# A nanobody against a putative pre-16S rRNA nuclease

We start with a 112-residue nanobody that sits against its target using CDR2, CDR3 and a stretch of framework. The target is a putative pre-16S rRNA nuclease from the Parcubacteria group. All structures and binding outcomes here are computed, not measured.

Target: MKYLGIDYGEKKVGLAIGDLETRIASPYKILINNKGLLEKIKDICVKEEISKIVVGLPLTLKSSTSKQTRSVLNFIEKLKKATYLEIIEQDERLSSVYAKSLLKEMKVKHMDDDVAAMIILQSYLDEM

Starting design: EVQLVESGGGLVQAGGSLRLSCVASGITLGDGNQAWYRQPPGNERDWVATIRGDRTAYADSVKGRFTVSRDNAKNTLYLQMNSLEPEDTATYYCWDFTDNIWGQGTLVTVSS

Co-folded model of the target and the binder:
Amino acid sequence: MKYLGIDYGEKKVGLAIGDLETRIASPYKILINNKGLLEKIKDICVKEEISKIVVGLPLTLKSSTSKQTRSVLNFIEKLKKATYLEIIEQDERLSSVYAKSLLKEMKVKHMDDDVAAMIILQSYLDEM
Amino acid sequence: EVQLVESGGGLVQAGGSLRLSCVASGITLGDGNQAWYRQPPGNERDWVATIRGDRTAYADSVKGRFTVSRDNAKNTLYLQMNSLEPEDTATYYCWDFTDNIWGQGTLVTVSS
């Protein structure tokens, strides 16, 4: 079974793909956040036979009505209707020990959106 | 200098096989995290396969036909491609997670 990880942003959306049997997440693709976004995600879910989607939820120390959090939640509602898949909201602050070690190994100063999605998905897979 | 160099691409008829190699220098692949990606002509890059330690994962379109492996004695990542289809035509790239290094690619063309 394959899971899709998503790092949702206003301009770009990072995707990662994870295999439940091997429990490894891989960077998959970076999409532009435009009107065609949901259709592209649907097509990927069919192509890769995705059974569940994990979306990173940006939580802060303050704000019960964060604009970014509301934007992600609105995206999740649209995604649920478009794909008919179970959507997991993953707290981005809760990285697993292994996911943190992957970040520490990287020698890049900027994390690409698909790598960020991989960390989100890997943290979820490690919790299972 | 850290470098990944792909080879083994070429023209092959549908149903044929190719083995791609990715030789690393300046780093040791070890039991690390490496992957193959491909970019079909005029299209965006697609994920193909990942190897991490002794675990592997595959895109659904290549599962059962492609095998990723690593030979640590040769510091080389491999992609064995069997039962090739015209849709497999692409430039294939290897990638190492730790150094975030890409190879320059090797072209595979599958004719009908």

Residues are numbered sequentially along each chain, without an antibody scheme. In the binder's framework, W47 rests on target I17, S26 and Y28, while D46 forms salt bridges with target K29 and K47. CDR2 gathers around target I24, and CDR3 reaches target P27, M106 and M118. We compare each mutant with the working design, the best so far.

1. The predicted interaction of the F97L mutant loses strength against the starting design. In CDR3, F97 lies against target L102, M106 and M118. Leucine keeps M118 and picks up V108 but leaves the other two, so it may cover this hydrophobic patch less well than a ring.

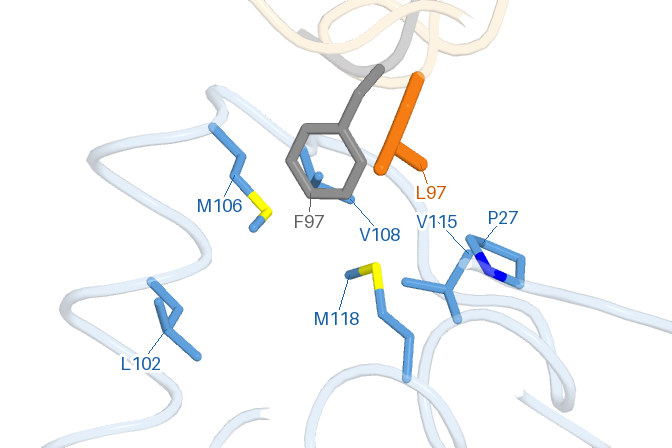
F97L near target L102, M106, V108 and M118, with the old side chain gray, the new one orange and target residues blue. Only one of the repeated predictions is pictured each time, with dashes for its possible hydrogen bonds; a bond that most other predictions lack is treated as absent in the text.

2. Within the binder, R52G sharply decreases predicted affinity. This CDR2 arginine touches target I24 and Y98 and hydrogen-bonds to Y98, Q122 and the A25 backbone. The mutant cannot be placed reliably, plausibly because glycine has no side chain to span that surface.

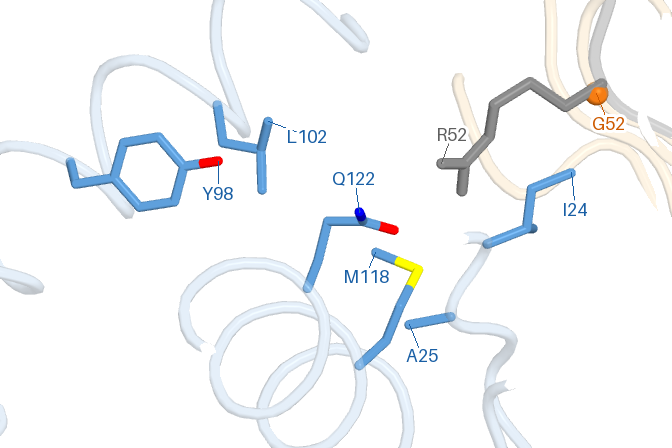
R52G near target I24, A25, Y98 and Q122.

3. Introduce A57Y/N100V and you get a steep decline in predicted binding. A57 in CDR2 touches target I24, and N100 in CDR3 touches target V108. Tyrosine may be too bulky here, but with two substitutions and no dependable model of the complex, we cannot assign the cause.

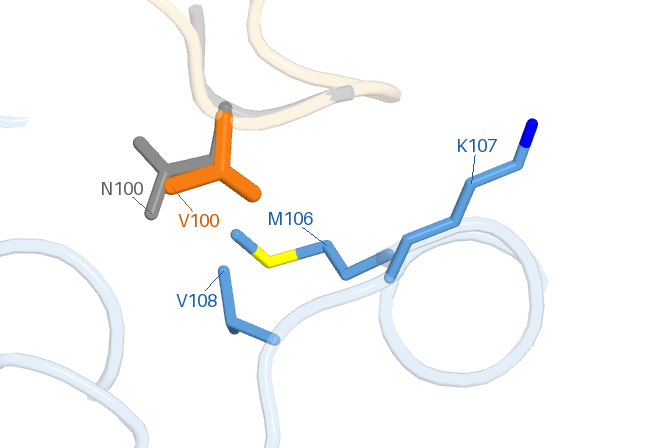
N100V, laid onto the earlier design's pose, near target M106, K107 and V108.

4. Predicted binding by R52K/Y58Q resembles that of the working design, which we keep. Lysine retains target I24 but loses arginine's hydrogen bonds. Binder position 58, also in CDR2, loses its backbone hydrogen bond to target K2 and now only grazes it. Perhaps length and positive charge matter more at 52 than any particular bond.

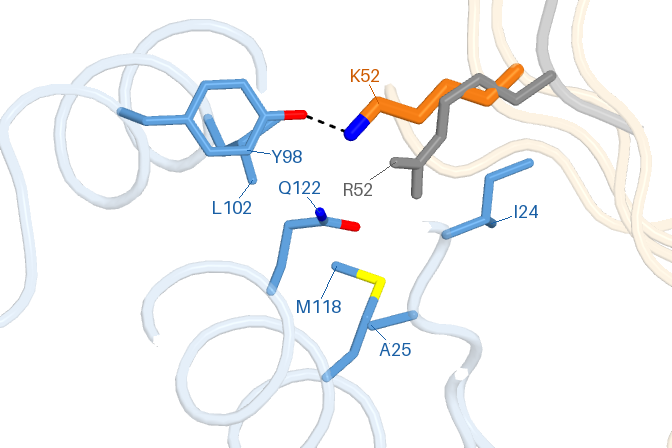
R52K near target I24, A25, Y98 and Q122.

5. The R55Y mutant makes a weaker predicted interaction than the working design. In CDR2, R55 leans on target I24 and hydrogen-bonds to the T22 backbone. Tyrosine keeps only I24, though this comparison cannot tell us whether the missing bond or the rigid ring is responsible.

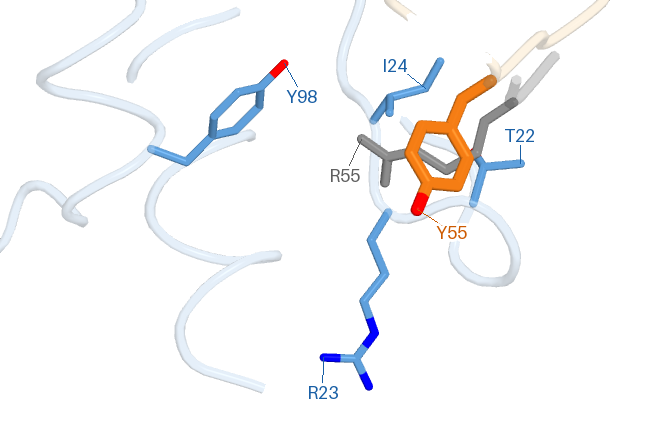
R55Y near target T22, R23 and I24.

6. The paired substitutions F97Y/N100R greatly decrease predicted affinity. The original CDR3 residues contact target L102, M106, M118 and V108, all hydrophobic. An added hydroxyl or charge could be costly there, but the mutant's placement is too uncertain to say.

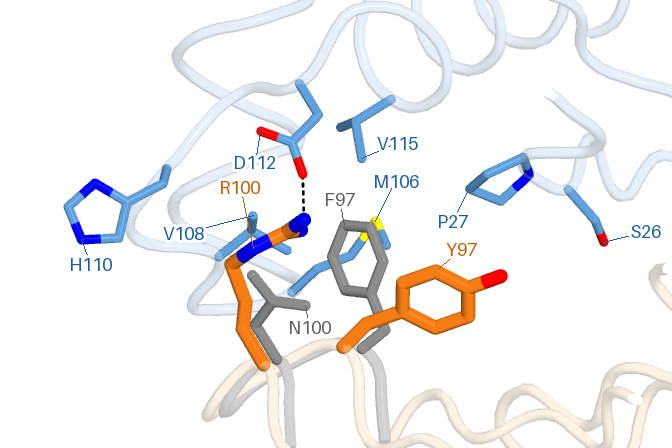
F97Y/N100R near target P27, M106, V108 and D112.

7. Introduce F97E and predicted binding declines. Glutamate still reaches target M106 and M118 but loses L102. Elsewhere, binder Y37 gains packing against target P27, and binder A57 leaves target I24. The likely cost is putting a carboxylate on a greasy surface.

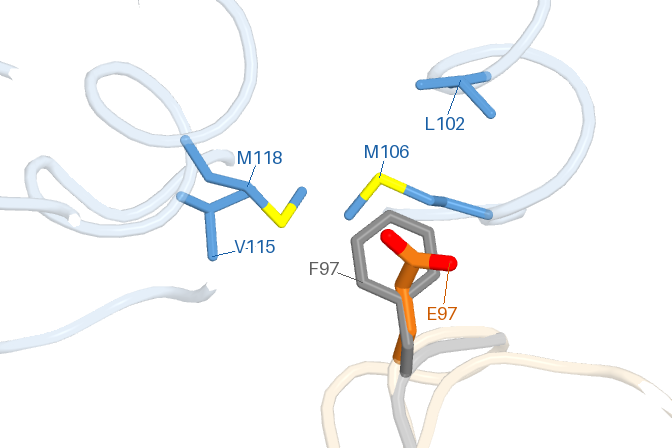
F97E near target L102, M106 and M118.

8. Predicted binding by R52F/F97Y falls far behind that of the working design, and no convincing arrangement emerges. Phenylalanine cannot supply R52's charge or its hydrogen bonds to target A25, Y98 and Q122, while tyrosine adds polarity near target M118. Either could contribute.

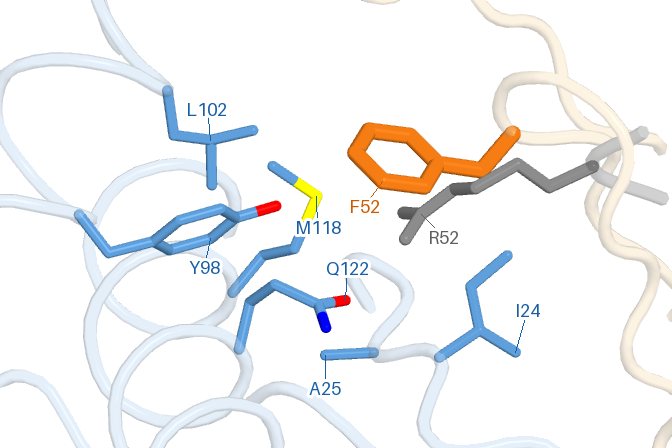
R52F near target I24, A25, Y98 and Q122.

9. The modelled interaction of T50V/F97V is far weaker than the working design's. T50 in CDR2 touches target I24 and hydrogen-bonds to S26. Valine lacks that hydroxyl, and at binder position 97 it offers much less surface than phenylalanine. Both are plausible costs, though the new contacts cannot be modelled with confidence.

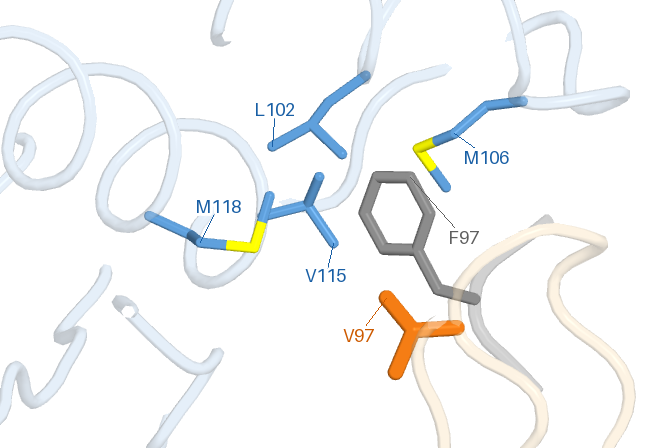
F97V, laid onto the earlier design's pose, near target L102, M106 and M118.

10. Within the binder, R55L/T98S increases predicted affinity, and this becomes the working design. Leucine stays on target I24 while giving up the T22 hydrogen bond. Serine, in CDR3, preserves threonine's backbone-to-backbone bond with target K107. The benefit may be indirect: binder R52 now touches target L102, and binder N100 hydrogen-bonds to target D112. This mutant alone cannot separate the two substitutions.

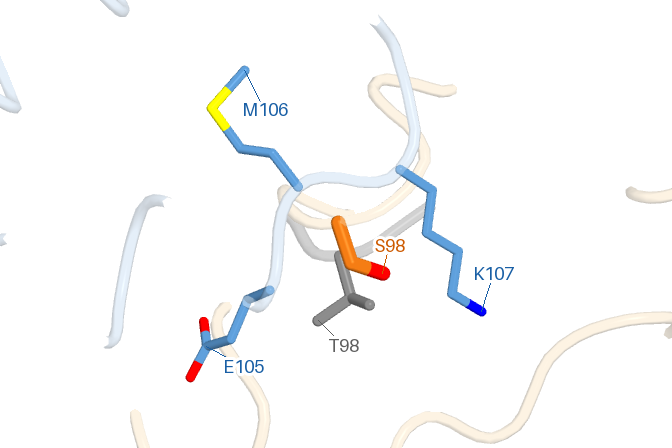
T98S near target E105, M106 and K107.

11. Introduce R52T and you get a large drop in predicted binding. In the working design, R52 contacts target I24 and L102 and hydrogen-bonds to Q122. The mutant has no reliable placement, and short, neutral threonine probably cannot bridge those residues.

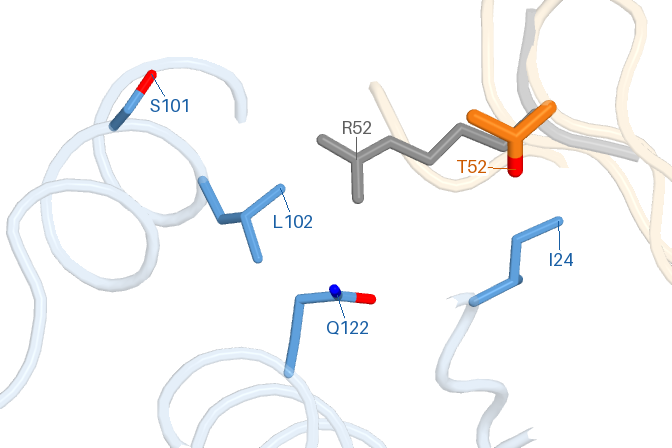
R52T near target I24, L102 and Q122.

12. Predicted binding by A57T surpasses that of the working design, so we carry it forward with R55L/T98S. Alanine already touches target D19 and I24. Threonine keeps both and adds a hydrogen bond to D19, which probably helps at little cost in bulk. Binder N33 and Y37 also gain bonds to the backbone of target M106 and Y28, respectively, while a few contacts go, including binder R45's with target K29.

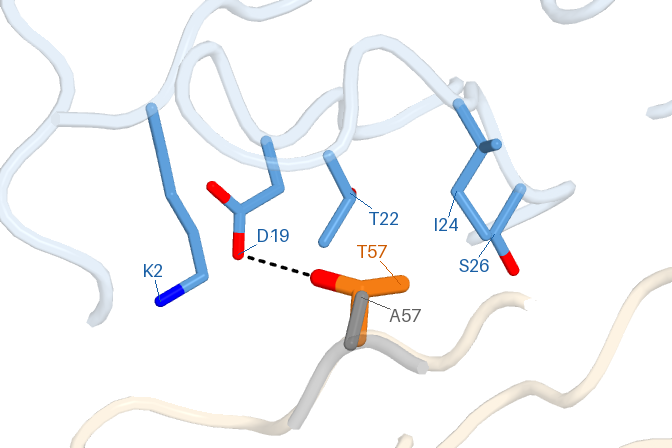
A57T near target D19, T22 and I24.

13. The predicted interaction of L55R/D99E loses strength against the working design. Arginine keeps target I24 and recovers the T22 bond. In CDR3, glutamate preserves aspartate's salt bridge, now with target K109. These local contacts do not explain the decline, although binder Y37 and R52 lose their bonds to the backbone of target Y28 and A25.

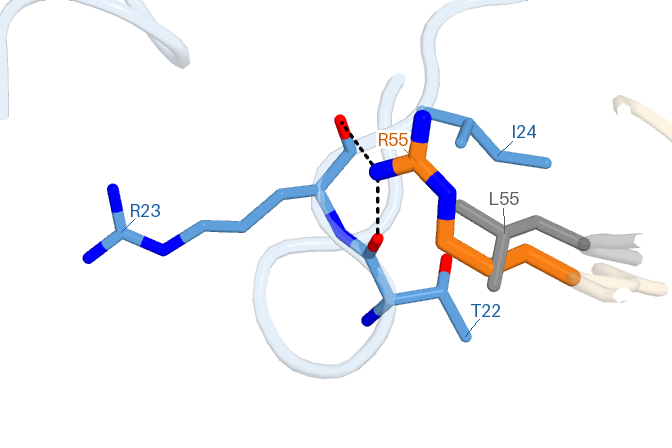
L55R near target T22, R23 and I24.

14. On its own, L55R leaves predicted affinity about the same, so leucine stays. Arginine again adds the target T22 bond to the I24 contact, without evident benefit. That points to D99E as the liability in the previous mutant, perhaps through its extra length. It also suggests that R55Y suffers from its ring, and hints that T98S drives the earlier gain.

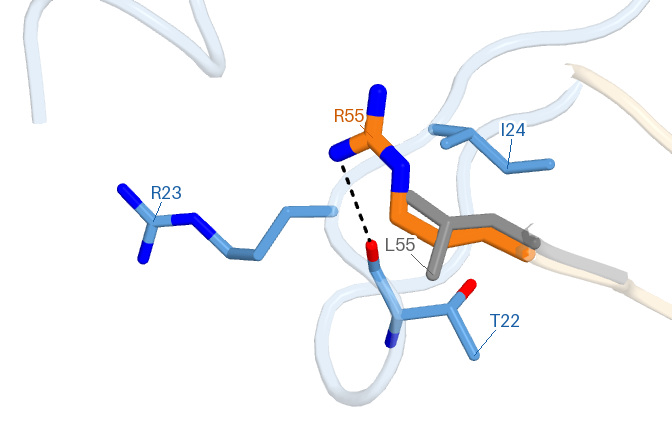
L55R beside target T22, R23 and I24.

15. Introduce R52S/S98R and predicted binding falls steeply. Serine at 52 retains target I24 but loses M106 and the bonds to A25 and Q122. Binder S98 hydrogen-bonds to the backbone of target M106 and K109, whereas arginine merely brushes target E105, M106 and K107. One side chain may be too short and the other too large.

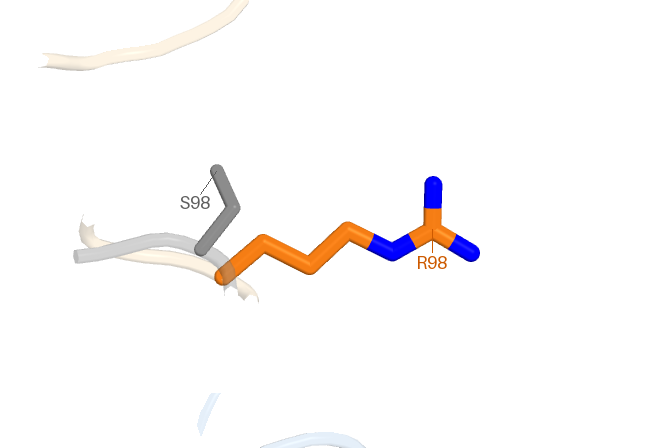
S98R, with the old binder laid onto the new pose and no target residue close enough to draw.

16. Predicted binding by N33Q resembles that of the working design, and we keep asparagine. This CDR1 position switches its hydrogen bond from the backbone of target M106 to that of A25. Meanwhile, binder R52 loses its A25 bond and binder F97 gains contact with M106, so the exchanges seem to balance.

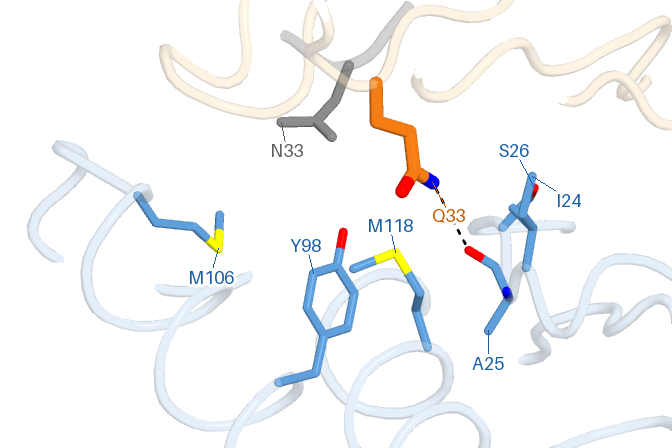
N33Q near target A25, S26 and M106.

17. The modelled interaction of N33Q/L55R roughly keeps the strength of the working design, and neither substitution is adopted. Glutamine again trades target M106 for A25, and arginine bonds to target T22 while retaining I24. Binder R52 gains target Y98 but loses M106 and the A25 bond, apparently another even trade.

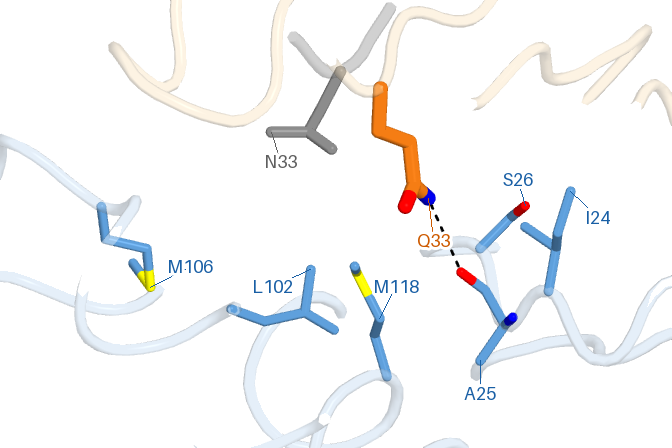
N33Q near target A25, L102 and M106.

The best design overall carries R55L/A57T/T98S and is predicted to bind far better than the start.

Final design: EVQLVESGGGLVQAGGSLRLSCVASGITLGDGNQAWYRQPPGNERDWVATIRGDLTTYADSVKGRFTVSRDNAKNTLYLQMNSLEPEDTATYYCWDFSDNIWGQGTLVTVSS

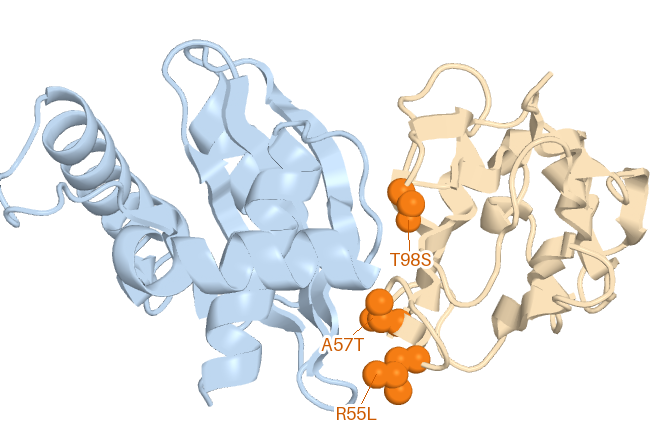
The final complex, with the target pale blue, the binder pale orange and the R55L/A57T/T98S side chains as orange spheres.

So what does this target want? Around target I24, the predictions favor a long, positively charged side chain at binder position 52: arginine, or possibly lysine. They favor threonine at 57, within hydrogen-bonding reach of target D19, and accept leucine or arginine at 55. In CDR3, they favor phenylalanine at 97 against target M118, a small residue such as serine at 98 beside the target backbone, and aspartate at 99 opposite target K109. Binder Y37, D46, W47 and W95 also support the modelled interface, though none is varied here.

The predictions argue against short or uncharged residues at 52, tyrosine at 55, smaller or negatively charged residues at 97, and glutamate at 99. Bulky residues at 57 and 98 also look unfavorable, but that evidence comes only from paired substitutions.